Designing a minibinder for a bacterial AAA family ATPase

A tyrosine on a loop was the most distinctive residue of the site, which also held two tryptophans and many charged side chains. The target was a bacterial AAA family ATPase, possibly a single domain of it, and the binder was a 64-residue helical minibinder. All structures were modelled, and effects on binding were predicted from them rather than measured.

Target: MAKVIMTCGNLCSGKSTYAEKLGKELRAVVLSIDELMTTVLGRELGDMHDEYVRRCEQYLYKKAAETALAGTDVIIDWGFWKKAQRGYAREFFRQQGIDCEFHYIAVSNEEWERRIAARNAEVLNGRSDVYHIDSGLLEKFRTMFEEPDRQEMDMWIE

Starting binder: ELSLYELYDKMDPDNVSEEEIEIARKLYSQISKNMKYFADEYDIYSFLYKARKKVEEILIKAAQ

In silico complex, binder last:
């Protein structure tokens, strides 16, 4: 029976790289919300941003279910930052008799901060300036991500 | 000592001191810069967009 694998990870956790590698290994369809939104809607959606994210998630849940029921493994590639979001996804697939699992890509706070700094340096390519992210902003990003319990995850990637 | 984003959490657009107005100007500049850096991070964009809207409201009211 085909299954749905959902990735869970904070900004810069390597989540999408993991999803791509696993998709090749399983010959799974990778469904990326970033790809969908960038392709169809663009960026900086302003007041409509949250509504379009919600609509895209609904669409991708339906497509994931269709694909799994057709016999093809699926990987849903987005962060699943909130516990409520993760609970909703499990219930959505359970109600349809579809096996699903969560894979958490764990990164230490120290490594996470290092990766964010490196990402910002890459954005500024060719500049001598190093963007220093305010510590309060980093804490906001950290608290926006609701870390899962080990019992909540089917795979814990350290 | 509170960071800019900790101060942001405590701001009420309907009751802002002159000191908070200067903090709001600093916040607006930093948020706008971060929106550029995180434009394709949808959870981050959502937070930053809403934060800038709150700060804009503060600055608009201060100009009246």
């Amino acid at each position: 029976m085909a299954k749905v694998i959902m990735t869970c990870g904070n900004l810069c956790s390597g989540k999408s790289t993991y999803a791509e590698k696993l998709g090749k290994e399983l010959r799974a369809v990778v469904l990326s919300i970033d790809e969908l939104m960038t392709t169809v809607l663009g960026r900086e959606l302003g007041d409509m941003h949250d509504e379009y994210v919600r609509r895209c998630e609904q669409y991708l849940y339906k497509k994931a279910a269709e694909t799994a029921l057709a016999g093809t493994d699926v990987i849903i590639d987005w962060g699943f930052w909130k516990k409520a979001q993760r609970g909703y996804a499990r219930e959505f697939f359970r109600q349809q008799g579809i096996d699903c699992e969560f894979h958490y890509i764990a990164v230490s706070n120290e490594e996470w901060e290092r990766r964010i700094a490196a990402r910002n340096a890459e954005v500024l390519n060719g500049r001598s300036d190093v963007y220093h992210i305010d510590s309060g902003l980093l804490e906001k990003f950290r608290t926006m991500f609701e870390e899962p319990d080990r019992q909540e995850m089917d795979m814990w990637i350290e | 000592e509170l960071s800019l984003y900790e101060l942001y959490d405590k701001m009420d657009p309907d009751n802002v001191s002159e000191e908070e107005i200067e903090i709001a100007r600093k916040l607006y500049s930093q948020i706008s810069k971060n929106m550029k850096y995180f434009a394709d991070e949808y959870d981050i964009y959502s937070f930053l967009y809403k934060a800038r809207k709150k700060v804009e409201e503060i600055l608009i009211k201060a100009a009246q």

The starting design served as the first running best. All mutations were in the binder.

1. Y8K with F38L was predicted to weaken binding. No reliable pose emerged. Binder Tyr8 had made no lasting contact, whereas Phe38 had rested against target Leu11, Arg119 and Phe141. Leucine may have filled that space poorly, though the two mutations were not separated.

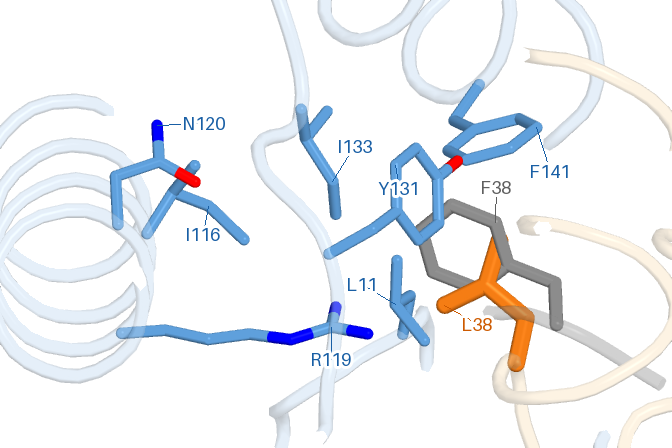
F38L near target Leu11, Arg119 and Phe141, with the old side chain gray, the new one orange and target residues blue. Each close-up shows one of several predicted models, with close polar atoms joined by dashes; the discussion ignores those that don't recur across predictions.

2. With N34D and A51D, predicted affinity rose, and this became the running best. Binder Asp34 kept the asparagine's hydrogen bond to target Tyr131 and its packing against Tyr131 and Leu137. Binder Asp51 grazed target Lys140, where alanine had made no steady contact. A carboxylate could favor either setting, but contacts elsewhere were both gained and lost, leaving the cause uncertain.

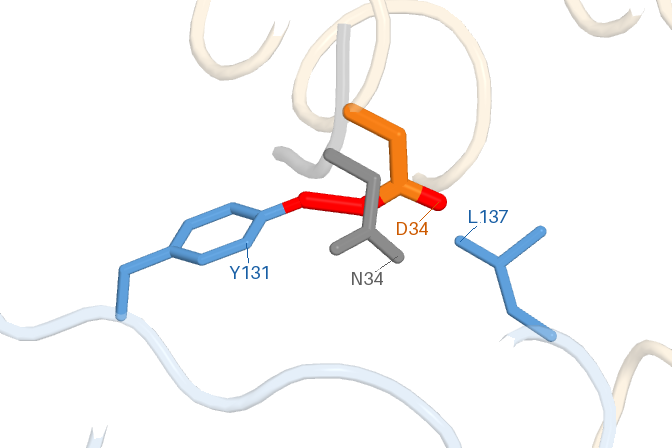
N34D beside target Tyr131 and Leu137.

3. Y49R and K50R came out behind in the prediction. Binder Tyr49 had hydrogen-bonded to both the side chain and backbone of target Asp47. Arginine instead formed a salt bridge with Asp47 and bonded to the neighboring Gly46 backbone, while binder Arg50 paired with target Asp50. The new charge pairs perhaps failed to repay the loss of the ring.

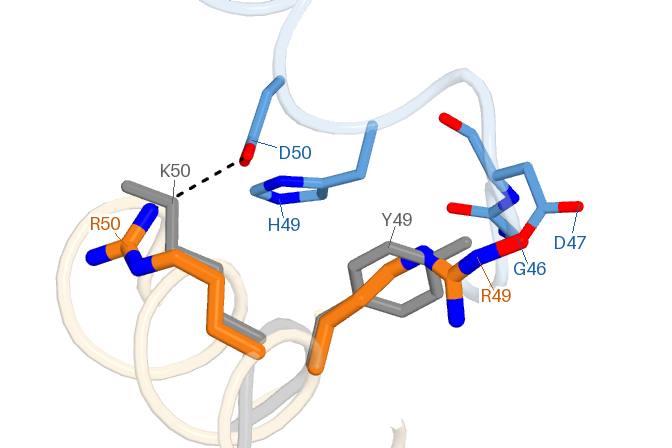
Y49R and K50R near target Gly46, Asp47 and Asp50.

4. Y5L with Y49L sharply reduced predicted binding. The model could not place this binder with confidence. Its Tyr5 had lain across target Asp134, Gly136, Leu137 and Lys140, and its Tyr49 had bonded to target Asp47. Leucine offered neither a flat face nor a hydroxyl, so either loss could have mattered.

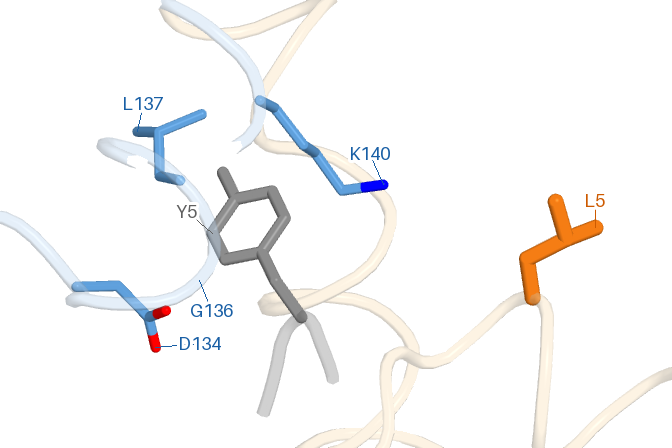
Y5L, laid onto the earlier pose, near target Asp134, Gly136, Leu137 and Lys140.

5. The design with D40Q and D43F was much less likely to bind, by the model. Binder Asp40 had only brushed target Asp34 and Arg43, and binder Asp43 had packed against target Trp81. With no dependable new pose, those modest contacts left the result unexplained, although two negative charges had been removed.

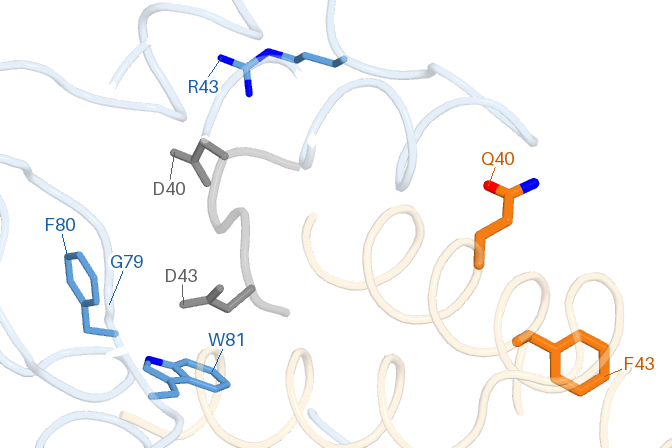
D43F and D40Q, laid onto the earlier pose, near target Arg43 and Trp81.

6. Predicted affinity fell steeply with E41Y and Y42F. The pose was again uncertain. Binder Glu41 had touched target Leu11, and binder Tyr42 had contacted target Asp34 and Met37. Position 42 lost only a hydroxyl, so exchanging an acid for a bulky ring at 41 was plausibly the greater disturbance.

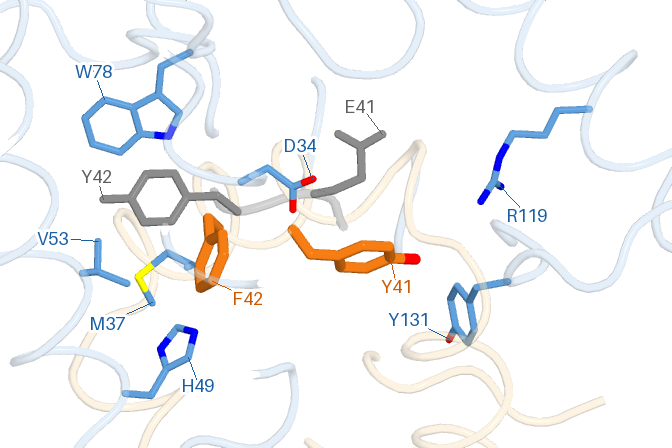
Y42F and E41Y near target Asp34, Met37 and Arg119.

7. S3T with S46W was predicted to weaken binding greatly. Binder Thr3 retained the hydrogen bond to target Asp134 but not the one to the Gly136 backbone. Binder Trp46 gave up serine's bond to target Asp50 and lay against target Arg43, Leu45 and His49. Its bulk may have shifted its neighbors, since binder Tyr45 and Tyr49 each lost a contact.

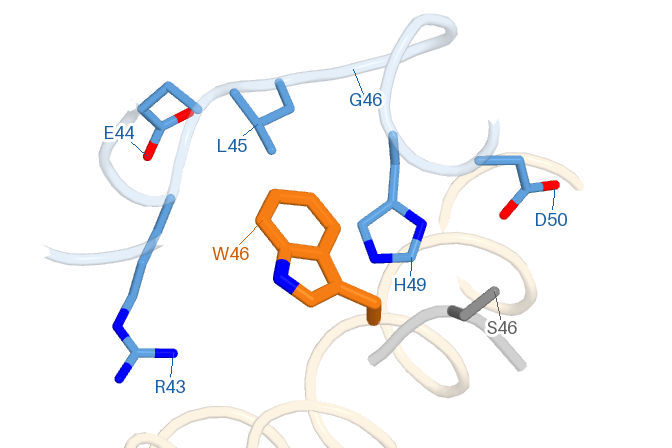
S46W among target Arg43, Leu45, His49 and Asp50.

8. D34E and Y45N came out far behind in the prediction. Binder Glu34 still touched target Leu137 but lost Tyr131, suggesting that the extra methylene misplaced its carboxylate. Binder Tyr45 had packed against target His49 and bonded to the Arg43 backbone; the smaller asparagine scarcely reached His49. The binder's N-terminal hydrogen bonds to target Asp134 also disappeared.

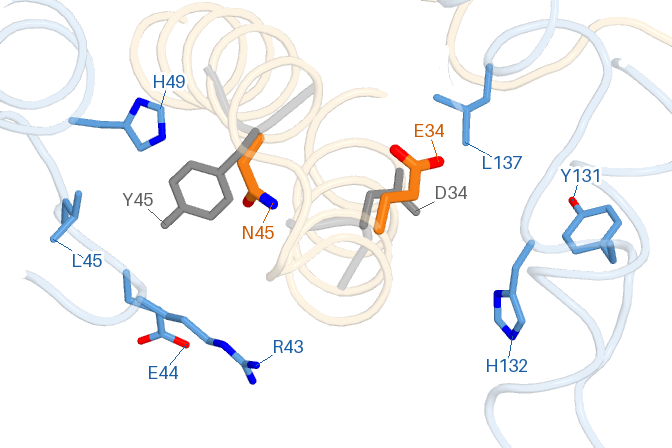
D34E and Y45N near target His49, Tyr131 and Leu137.

9. Predicted binding was improved by A39G with Y42K, and both were carried forward. Binder Lys42 left the tyrosine's partners, target Asp34 and Met37, to pack against Ile33, Val53 and Trp78 and form a salt bridge with Glu57. Lysine seemed well suited, with a hydrocarbon stem for the nonpolar residues and a charged tip for the acid. Binder Gly39 had less contact with target Arg43 than alanine had, but its flexibility may have helped binder Tyr45 find new bonds to the backbone of target Leu45 and Gly46.

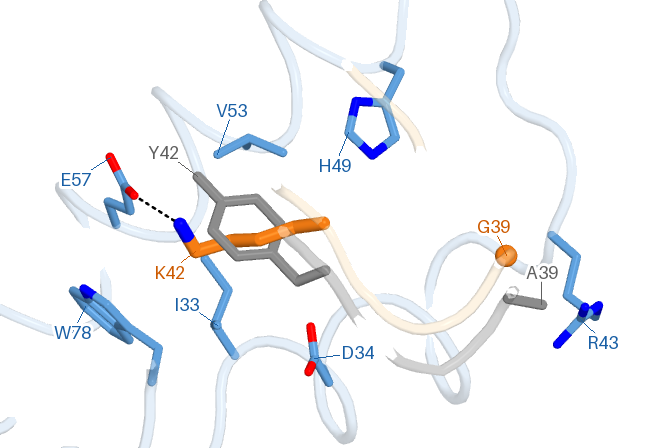
Y42K and A39G near target Ile33, Arg43, Val53, Glu57 and Trp78.

10. E6A with Y37D left predicted binding essentially unchanged, and the running best stood. Binder Ala6 lost the glutamate's contact with target Gly136. Binder Asp37 traded the tyrosine's packing on target Tyr131 for a backbone hydrogen bond to Arg119. Binder Asp34 and Phe38 also let go of Tyr131, so these contacts appeared dispensable here, or were offset by the new bond.

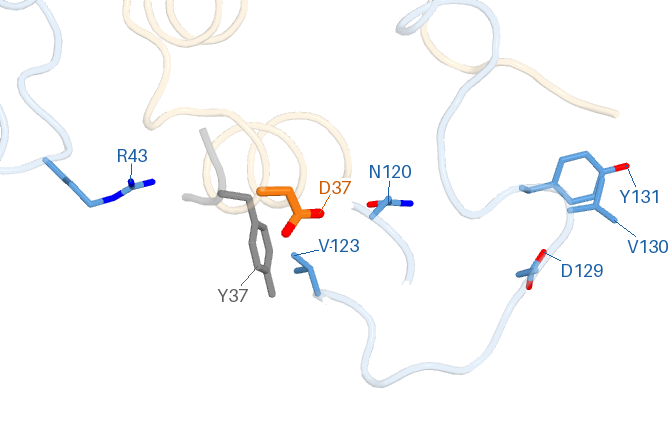
Y37D near target Val123 and Tyr131.

11. Y5E and E41Y made the design far less likely to bind, by the model. Binder Glu5 kept none of the tyrosine's packing, and binder Asp9 lost its salt bridge with target Lys140, as though the first helix had loosened. Binder Tyr41 removed a like-charge approach to target Asp34 but made only faint contact there. Any relief was apparently outweighed.

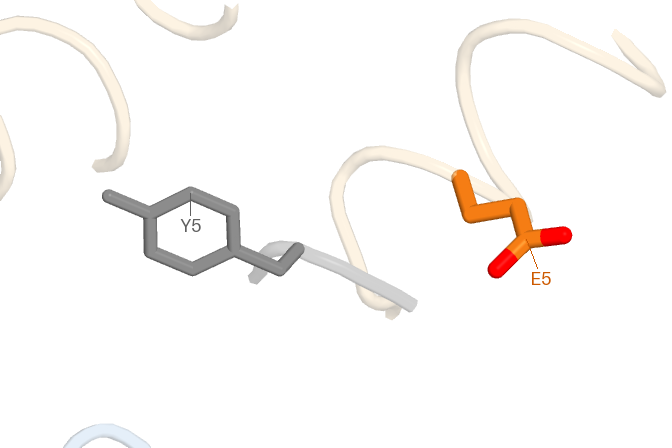
Y5E, with the old binder laid onto the new pose and no target residue close enough to be drawn.

12. A large fall in predicted affinity followed Y5V with E6Y. No trustworthy pose was found. Binder Glu6 had touched only target Gly136, while Tyr5 had spanned the stretch from target Asp134 to Lys140. Valine was probably too short to cover it, and a tyrosine one position along did not rescue the design.

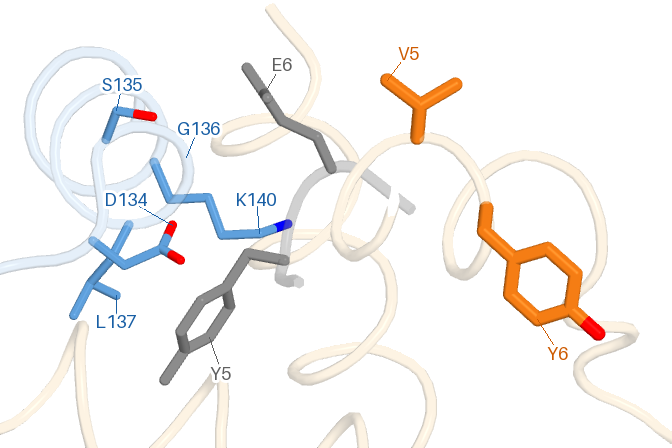
Y5V and E6Y, laid onto the earlier pose, near target Asp134, Gly136, Leu137 and Lys140.

13. Y5T with K36M was predicted to weaken binding severely. The binder's placement was unresolved. Its Lys36 had bonded to target Arg43 through the backbone, which methionine could in principle also do. Suspicion therefore fell on the loss of binder Tyr5, although that position was never mutated alone.

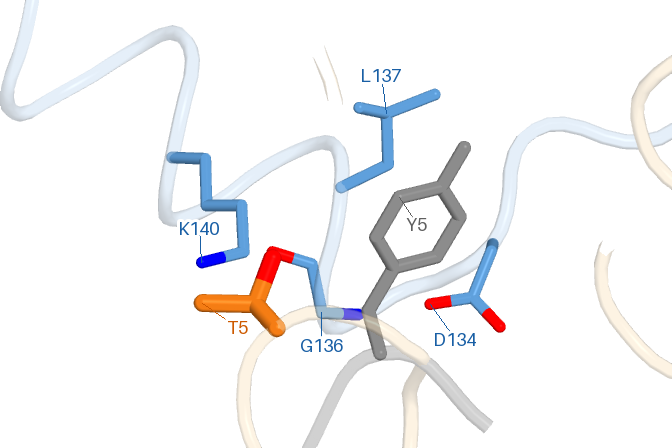
Y5T, laid onto the earlier pose, near target Asp134, Gly136, Leu137 and Lys140.

14. Predicted binding was reduced with D34R and F38Y. Binder Arg34, like the earlier glutamate, kept target Leu137 but lost Tyr131. Binder Tyr38 held on to target Leu11 and gained a hydrogen bond to Asn120, yet gave up phenylalanine's packing against Tyr131, Ile133 and Phe141. The hydroxyl may have drawn the ring away from its nonpolar partners.

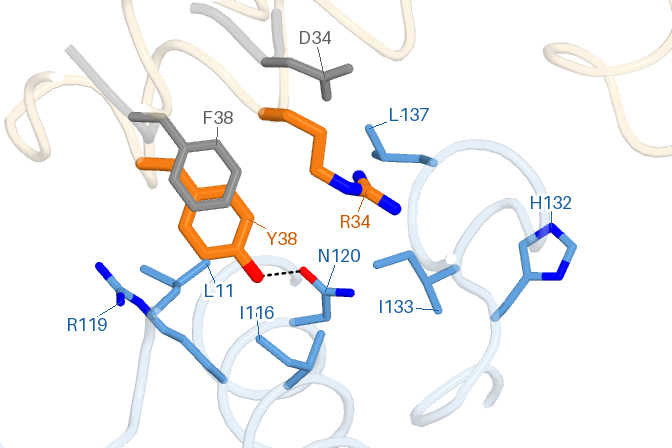
F38Y and D34R near target Leu11, Asn120, Ile133 and Leu137.

15. Y37V with D43E was predicted to strengthen binding and gave a new running best. Binder Tyr37 had touched only target Tyr131; the compact valine also packed against Arg119 and Val123 and made a backbone hydrogen bond to Arg119. Binder Glu43 stayed against target Trp81, and binder Glu41 gained a salt bridge with target Lys15. A closer fit at 37 was a plausible explanation, but neither mutation was tried alone.

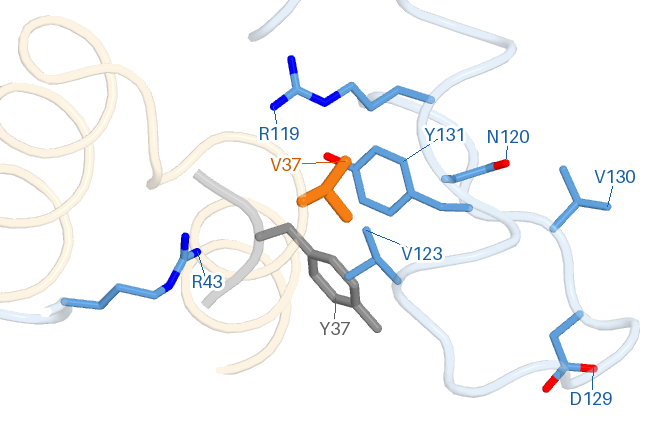
Y37V near target Arg119, Val123 and Tyr131.

16. G39Q and K42L fell well behind in the prediction, by a large margin. Binder Leu42 kept target Ile33 and Val53 and picked up Met37, but lost Trp78 and the salt bridge to Glu57. Binder Gln39 merely skimmed target Arg43, where glycine had by then made no steady contact. Losing the charged tip, the loop's flexibility, or both could account for the result.

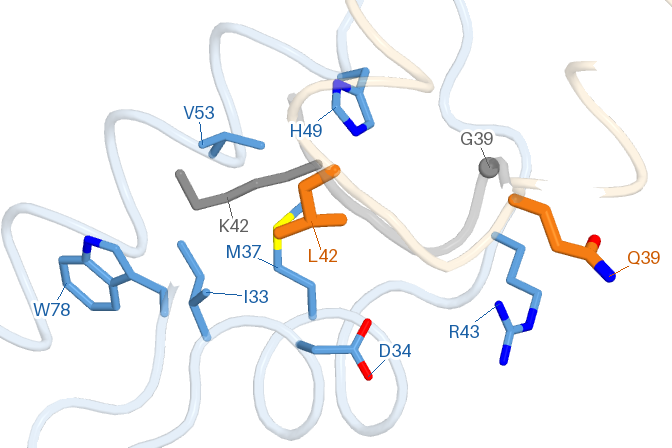
K42L and G39Q near target Ile33, Met37, Arg43, Val53 and Trp78.

Design 15 was the best overall, carrying N34D, Y37V, A39G, Y42K, D43E and A51D. Its predicted binding was far better than that of the start, and its interface was modelled with confidence.

Final binder: ELSLYELYDKMDPDNVSEEEIEIARKLYSQISKDMKVFGDEKEIYSFLYKDRKKVEEILIKAAQ

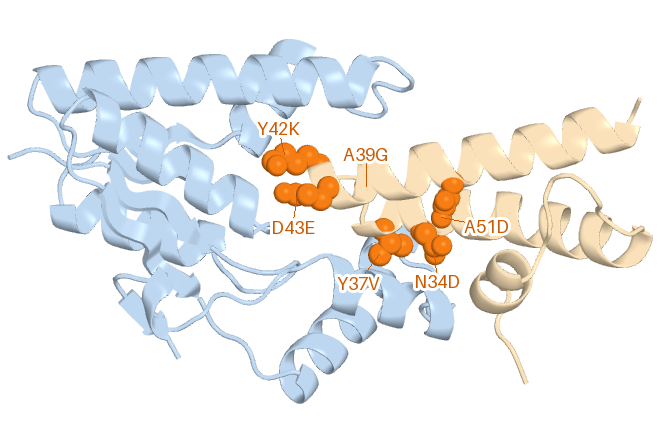
The final complex, with the target pale blue, the binder pale orange and side chains that differ from the start as orange spheres.

The predictions favored binder rings on the nonpolar and flat parts of this target: Tyr5 across target Asp134 to Lys140, Phe38 among target Leu11, Ile133 and Phe141, and Tyr45 and Tyr49 along the loop around target Gly46. They also favored a short aspartate at binder position 34 beside target Tyr131, a compact valine at 37 against target Val123, glycine at 39, and lysine at 42 reaching target Glu57. Acids at binder positions 40, 41 and 43 met target Arg119, Lys15 and Trp81, respectively, and the small binder Ser46 bonded to target Asp50.

Because mutations came in pairs, each preference remained an inference. The predictions argued against smaller side chains in place of binder Tyr5, longer ones at 34, leucine or tyrosine at 38, a ring at 41, leucine at 42 and bulk at 46.